# Side-chain requirements of a nanobody against a YhcH/YjgK/YiaL family protein

The chemical problem posed by this YhcH/YjgK/YiaL family protein was one of mixed surface character. At the site examined, helices and strands placed hydrophobic side chains among amides and charges of both signs. Covering the nonpolar groups would also risk stripping water from their polar neighbours, which would then need new partners.

Target sequence: MIVSSLQAWPAQQAAFHPAIRQALAFIASQDFQRFAPGKIDLIPGKLFCLLQEMESVPFAQARPESHKQFIDIQYLISGEERMGVSRAESGCPRVTEDRTPQQDILFWHVEDEETQITLKPGMFAVFFPQDIHRPCCHPRDGERQHIRKAVMKIDRALLEEGL

Starting nanobody (VHH, 122 residues): EVQLQASGGGFVQPGGSLRLSCAASGATLDDSSVGWFRQAPGKEREFVSAILSLDGPLHYYADSVKGRFTISRDNSKNTVYLQMNSLRAEDTATYYCAWKDLLRPGTGYEYWGQGTQVTVSS

Folding the sequences together gives this model.
Amino acid sequence: MIVSSLQAWPAQQAAFHPAIRQALAFIASQDFQRFAPGKIDLIPGKLFCLLQEMESVPFAQARPESHKQFIDIQYLISGEERMGVSRAESGCPRVTEDRTPQQDILFWHVEDEETQITLKPGMFAVFFPQDIHRPCCHPRDGERQHIRKAVMKIDRALLEEGL
Amino acid sequence: EVQLQASGGGFVQPGGSLRLSCAASGATLDDSSVGWFRQAPGKEREFVSAILSLDGPLHYYADSVKGRFTISRDNSKNTVYLQMNSLRAEDTATYYCAWKDLLRPGTGYEYWGQGTQVTVSS
Repeated sequence: MIVSSLQAWPAQQAAFHPAIRQALAFIASQDFQRFAPGKIDLIPGKLFCLLQEMESVPFAQARPESHKQFIDIQYLISGEERMGVSRAESGCPRVTEDRTPQQDILFWHVEDEETQITLKPGMFAVFFPQDIHRPCCHPRDGERQHIRKAVMKIDRALLEEGL
Repeated sequence: EVQLQASGGGFVQPGGSLRLSCAASGATLDDSSVGWFRQAPGKEREFVSAILSLDGPLHYYADSVKGRFTISRDNSKNTVYLQMNSLRAEDTATYYCAWKDLLRPGTGYEYWGQGTQVTVSS
């Protein structure tokens, strides 16, 4: 998992894989104020952006999830979003639903205390396949947010080919 | 107005090589995605390779062509190339290049070249 912002990212570029830099450069080039929710393909089925709008939910109602095929870059456009984060390799979380290969998503049960992050506008998080994340949570209990975010989906094979 | 000219197809024996060219006019290769696609008779069009140019070039290949095909660009000629080596009968198809401006909103590739035929047969 990587947590940063578009303001900080240019000074940090050497720490990012070229495929991640391409996706962040795309995000930085966009005026998301002009976009409706939808999908933008950079490479069909391999590298794309999902522009999403949603209402946040209580932390306990959100489902911890992960992805096997795609790396996520979740960039917050407006609102505030809290996320819980857990390690799949720790052995404590359990898969409760596997929708692969038709949908690239697994759902988890997490009993242990989660690391919590809060994204504000201009911040982003990168989630690799082992990064279990509980998305779309109220930033503070009872504080519903209208969230707009861009989710870049990067086929993990793009990181393997660029090496 | 964007126009794409695909060329370089032909007849080759298995194990042979071809280089396809996609010359663009009215478009820049910077801040773009250029893809190669192919369609065999009776089959759906499939992705072959793409080059993205937002933060330097990023190259991607379908699994079926990895290690045999190489995509490249020449900005001085405004042209994208697909070098196809170790060709197989299964590579027989009409090849299409396509272009998308990555700085504009929208889905899919916006502009498509005319196809160029590749035939691999003994």

All structures and changes in binding described here came from computational prediction, and none was measured experimentally. A script chose the substitutions, and each variant was built on and compared with the reference, the best design up to that point. Residues were numbered sequentially along each chain, without an antibody numbering scheme. The first reference was the starting nanobody, which the prediction could not place reliably on the target.

## 1. L54V/L102F

The first variant shortened nanobody L54 in the CDR2 loop to valine and made L102 in CDR3 aromatic. Neither leucine had assignable contacts. The pair was predicted to bind worse and was dropped. Its position on the target remained uncertain, and the effects of the two substitutions could not be separated.

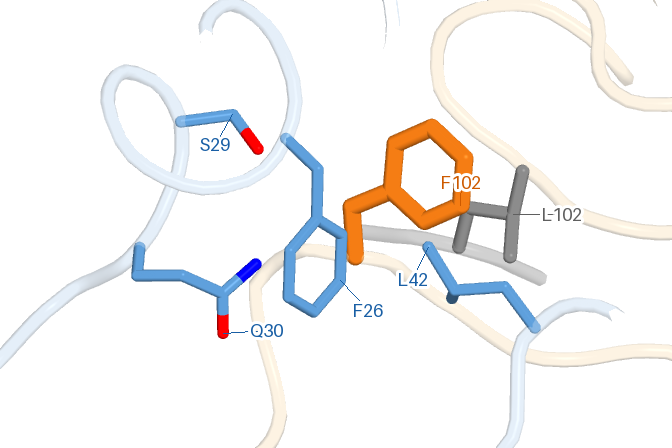
L102F is shown near target F26, S29, Q30 and L42, with the old side chain in gray, the new one in orange and target residues in blue. Throughout, dashed lines are the polar contacts of just the one model drawn; the discussion ignores those that don't recur across predictions.

## 2. G56A

A methyl group was added at G56, a CDR2 residue with no established partner. The modelled interaction got weaker, and no dependable binding mode appeared. Glycine permits backbone angles that alanine disfavours, so the loop may have needed that freedom.

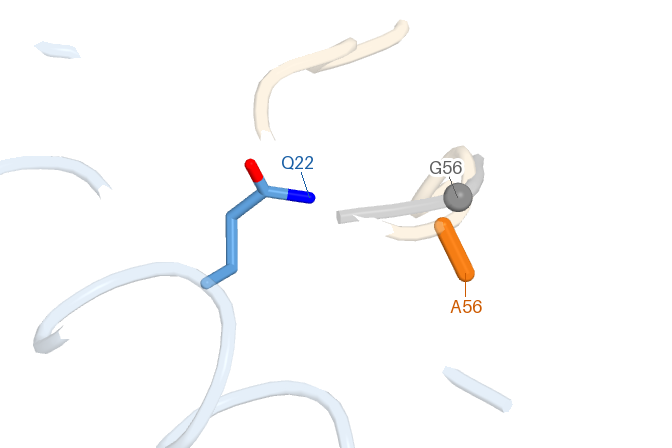
G56A is shown with target Q22.

## 3. S33R

In CDR1, the small S33, whose contacts were unknown, became a long, positively charged arginine. This variant came out behind in the prediction. It had no settled orientation from which to read a cause.

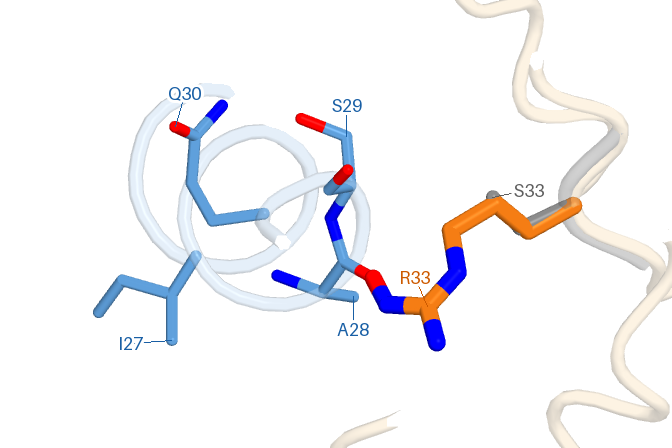
S33R is shown with target I27, A28, S29 and Q30, the old binder laid onto the new pose.

## 4. D55W/T107S

Tryptophan replaced the acidic D55 in CDR2, while T107 in CDR3 lost a methyl group to become serine. Neither original residue had a defined contact. Together the substitutions were predicted to be damaging. The complex stayed unresolved, and neither could be blamed individually.

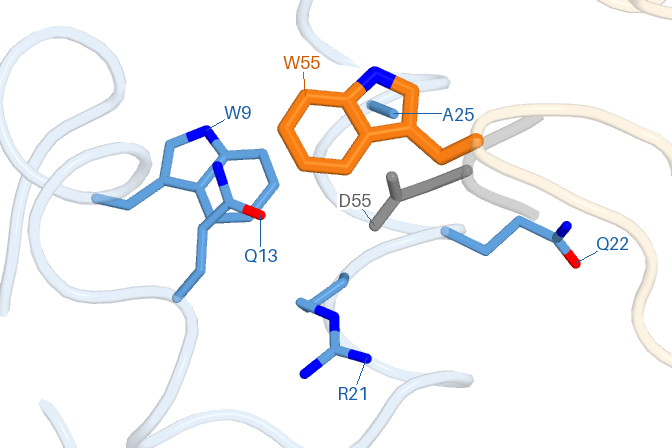
D55W is shown with target W9, Q13, R21, Q22 and A25.

## 5. L54K

Nanobody L54, without known partners, was exchanged for lysine. Predicted binding worsened, and the placement was again unreliable. Lysine has a nonpolar stem but a charged tip, which would be costly to bury if this position faced hydrophobic surface.

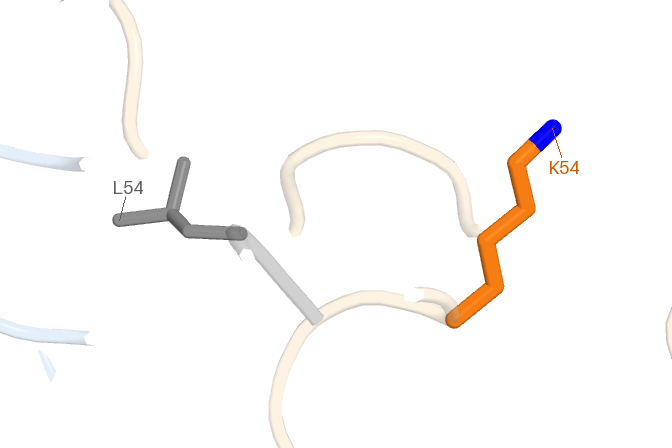
L54K is shown with the old binder laid onto the new pose and no target residue close enough to draw.

## 6. L54R

Arginine, with its flat guanidinium group, was next tried in place of the same leucine. It fell behind the reference in the prediction and yielded no trustworthy contacts. As with lysine, the loss of a compact hydrophobic side chain was a possible cause.

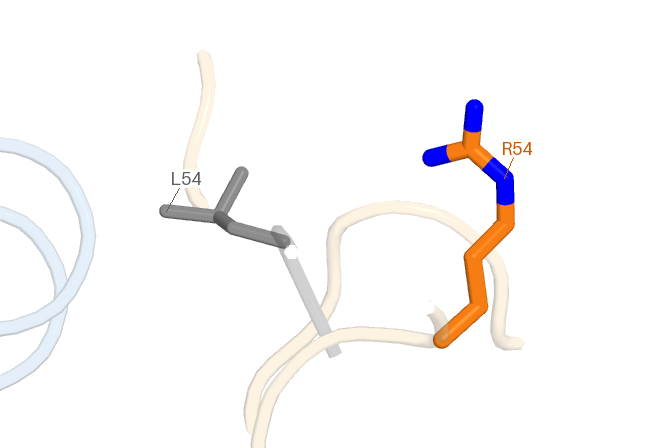
L54R is shown with the old binder laid onto the new pose and no target residue within drawing range.

## 7. S33E

Glutamate introduced a negative charge at S33 in CDR1, where no contact had been defined. The variant was predicted to bind worse and remained poorly placed. Since both charges had now been disfavoured, added bulk or charge of either sign may have been the difficulty.

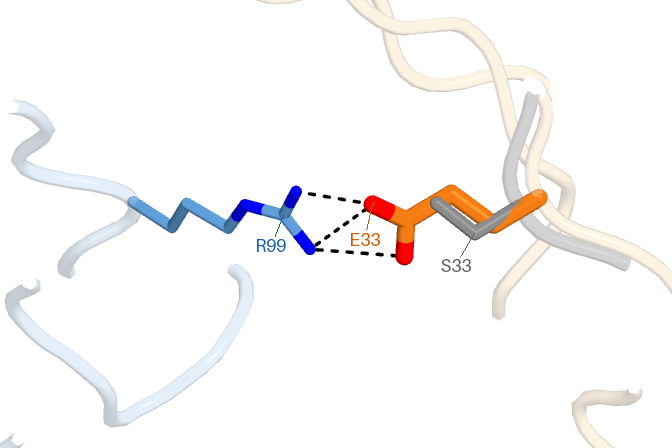
S33E is shown with target R99, the old binder laid onto the new pose.

## 8. S53K

S53 in CDR2, also without an identifiable partner, became lysine. The substitution was predicted to be tolerated, leaving the modelled interaction about the same, and the reference was retained. With both complexes uncertain, this said little about the residue's surroundings.

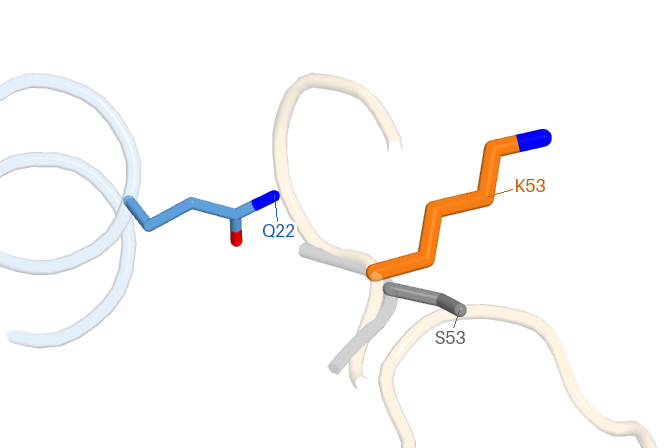
S53K is shown with target Q22.

## 9. D55G

Glycine removed the side chain of nanobody D55, whose role was undetermined. The modelled interaction weakened, and no reliable arrangement emerged. Simply deleting the negative charge was therefore insufficient, perhaps because useful side-chain atoms or loop rigidity went with it.

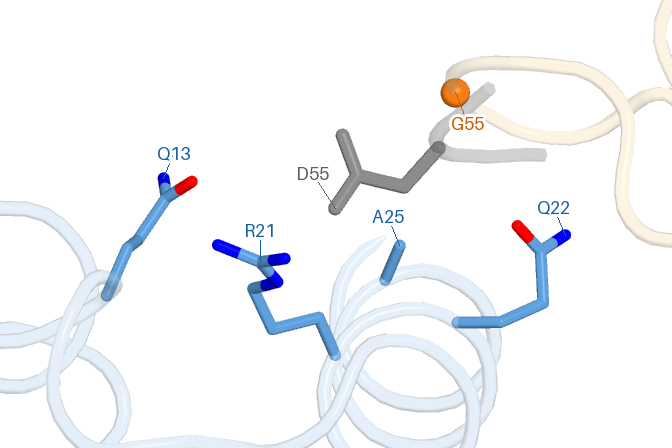
D55G is shown with target Q13, R21, Q22 and A25.

## 10. L54T

Threonine put a shorter, branched side chain bearing a hydroxyl at L54, for which contacts were still unavailable. It came out behind in the prediction, without a credible docking geometry. Reduced nonpolar surface was a plausible explanation.

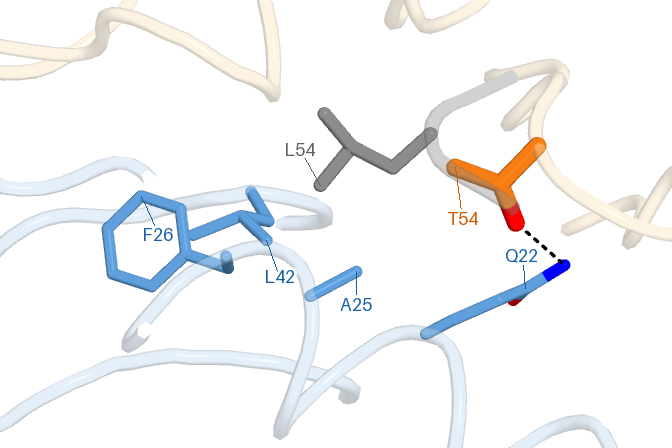
L54T is shown with target Q22, A25, F26 and L42.

## 11. L52F/Y109I

This variant added an aromatic ring at L52 in CDR2 and replaced one with isoleucine at Y109 in CDR3. Neither original residue had a known partner. The combination was predicted to bind worse. No dependable contacts were available to explain the loss or divide it between the positions.

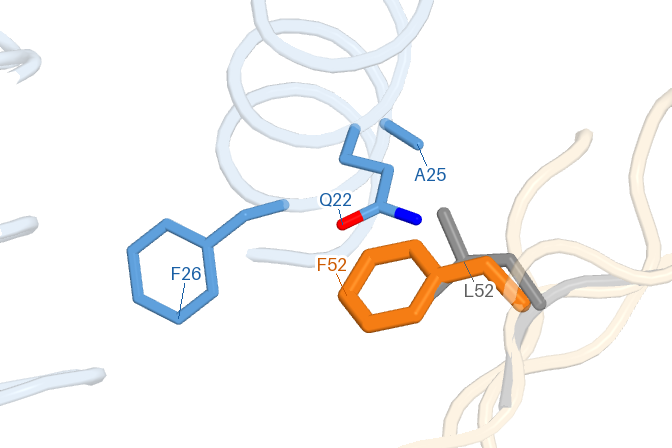
L52F is shown with target Q22, A25 and F26, the old binder laid onto the new pose.

## 12. L54S

The small, polar serine replaced L54, which still had no defined contacts. The prediction marked this as damaging and left the binding mode unsettled. Every replacement tried here had fared worse, although valine was tested only in a pair, suggesting that both the shape and the hydrophobicity of leucine mattered.

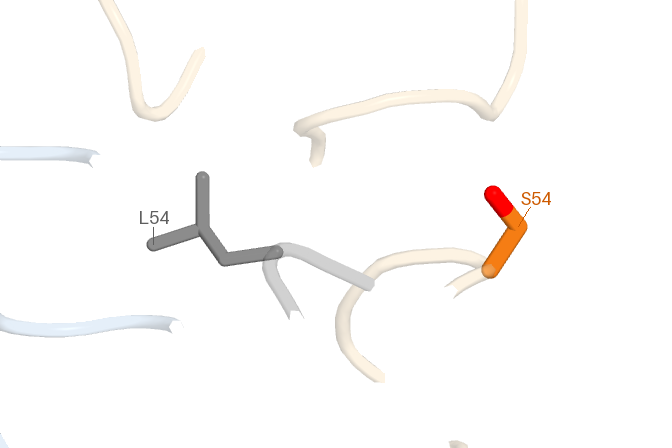
L54S is shown with the old binder laid onto the new pose and no target residue near enough to appear.

## 13. D55N/G108E

D55 in CDR2 became its neutral amide counterpart, asparagine, and G108 in CDR3 became glutamate. Neither had assignable contacts beforehand. The modelled interaction got much stronger, and this variant became the reference, carrying both substitutions forward.

The nanobody now adopted a well-defined position. Its N55 hydrogen-bonded to the backbone of target R21 and packed against A25 in the same helix, whereas its E108 made no persistent target contact. Unlike aspartate, asparagine can donate a hydrogen bond to a backbone carbonyl, and it is less costly to bury. A small amide may thus have supplied what glycine and tryptophan could not, although this variant did not isolate its contribution.

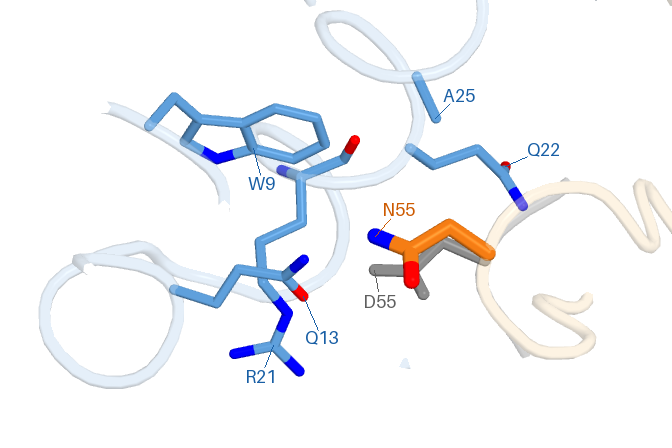
D55N is shown with target W9, Q13, R21, Q22 and A25.

## 14. L52Y

Tyrosine was introduced at L52 in CDR2. In the reference, this leucine packed against target Q22 and I43 and hydrogen-bonded to Q22 through its own backbone. The variant was predicted to bind far worse and could no longer be placed reliably. The ring probably fitted poorly between the target's helix and strand, a reading consistent with the earlier pair containing L52F.

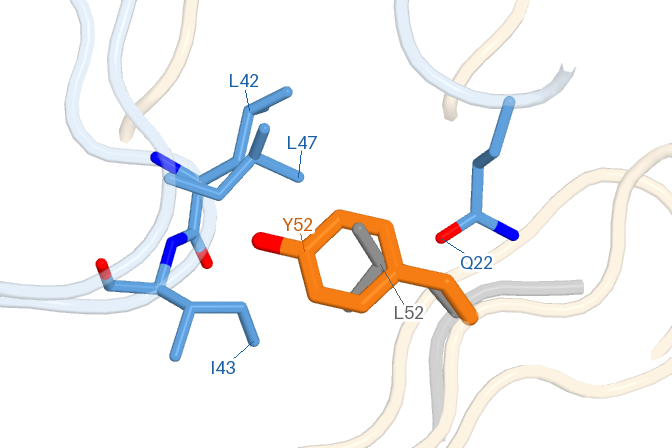
L52Y is shown with target Q22, L42, I43 and L47, the variant laid onto the earlier design's pose.

## 15. L52N

The same leucine, lying against target Q22 and I43, was changed to the smaller, polar asparagine. This came out far behind in the prediction, and the defined binding mode was lost. An amide presumably could not replace the hydrophobic packing on I43. Together with the aromatic variants, it suggested a need for an aliphatic side chain of about leucine's size.

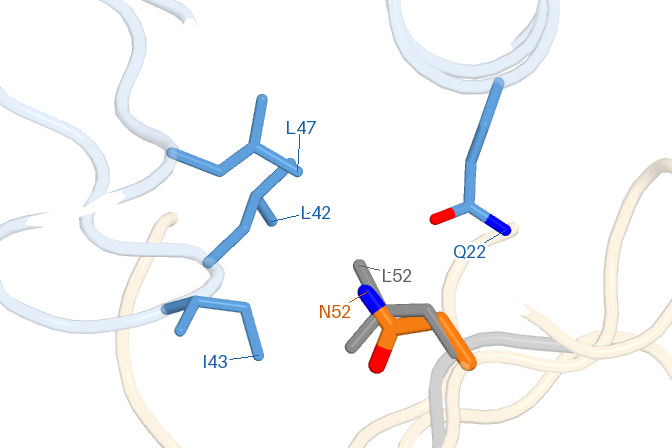
L52N is shown with target Q22, L42, I43 and L47, the variant laid onto the earlier design's pose.

## 16. T107R

Arginine replaced T107 in CDR3, which had packed against I40 in a target strand. The substitution was predicted to be advantageous, and the reference became D55N/T107R/G108E.

R107 hydrogen-bonded to the backbone of target P37, and its main chain formed a hydrogen bond with that of target D41. Elsewhere, nanobody L52 gained packing on target L42, and nanobody P105 on target F26 and Q30, while the backbone of nanobody L102 lost its bond to target S29. The predicted gain may therefore have reflected a reseating of the loops as much as the arginine's own contacts.

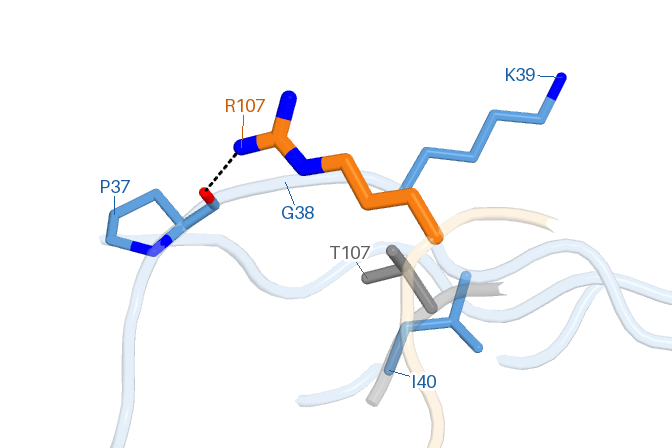
T107R is shown with target P37, G38, K39 and I40.

## 17. E108G

Nanobody E108 in CDR3, which had no persistent target contact, was returned to glycine. The variant was predicted to bind better and became the reference.

G108 made no lasting contact either, and nanobody R107 lost its bond to the backbone of target P37, so the contacts did not explain the gain. Glycine may have eased the loop's conformation or removed repulsion from the nearby target D41. The reversal suggested that D55N had driven the improvement in variant 13, although D55N was never tested alone.

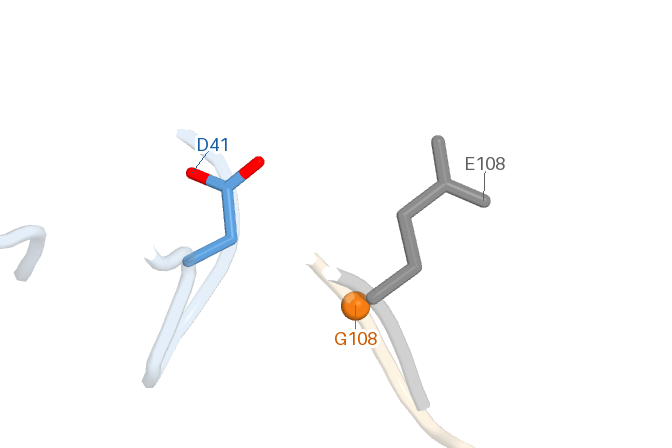
E108G is shown with target D41.

## The resulting design

The best design overall was D55N/T107R, which had a confidently modelled interface and was predicted to bind far better than the starting nanobody.

Final sequence: EVQLQASGGGFVQPGGSLRLSCAASGATLDDSSVGWFRQAPGKEREFVSAILSLNGPLHYYADSVKGRFTISRDNSKNTVYLQMNSLRAEDTATYYCAWKDLLRPGRGYEYWGQGTQVTVSS

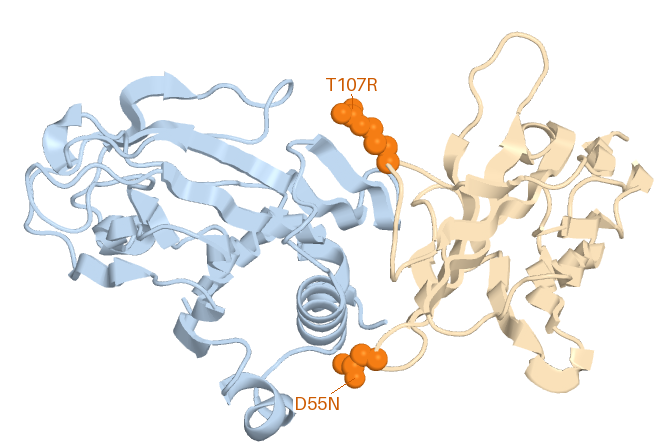
The whole final complex is shown with the target in pale blue, the binder in pale orange and the side chains that differ from the start as orange spheres.

## What the predictions favoured at this site

CDR2 carried the contact with the target helix around Q22, which hydrogen-bonded to the backbones of nanobody L52, L54 and G56 and to framework Y60. The predictions favoured leucine at 52, against target Q22, L42 and I43, and at 54, against target A25 and F26. They also favoured glycine at 56 and a small neutral amide at 55, which kept its packing on target A25 in the final model, though its bond to R21 was no longer evident.

CDR3 engaged the target's strand. Arginine was preferred at 107, where the main chain bonded to target D41, with glycine beside it at 108. Nanobody Y109 hydrogen-bonded to the backbone of target L42, and nanobody P105 covered target F26, Q30 and I40. Framework F37 and F47 packed on target P44, while framework D63 and K66 formed salt bridges with target K46 and E161, respectively. These supporting contacts were not tested individually, nor was the potentially repulsive approach of nanobody R104 to target R34.

The predictions argued against aromatic or polar replacements at nanobody position 52, charged or small polar residues at 54, alanine at 56, long charged residues at 33 and glutamate at 108. The evidence was firmest for positions 52 and 108, which were varied from a well-defined complex.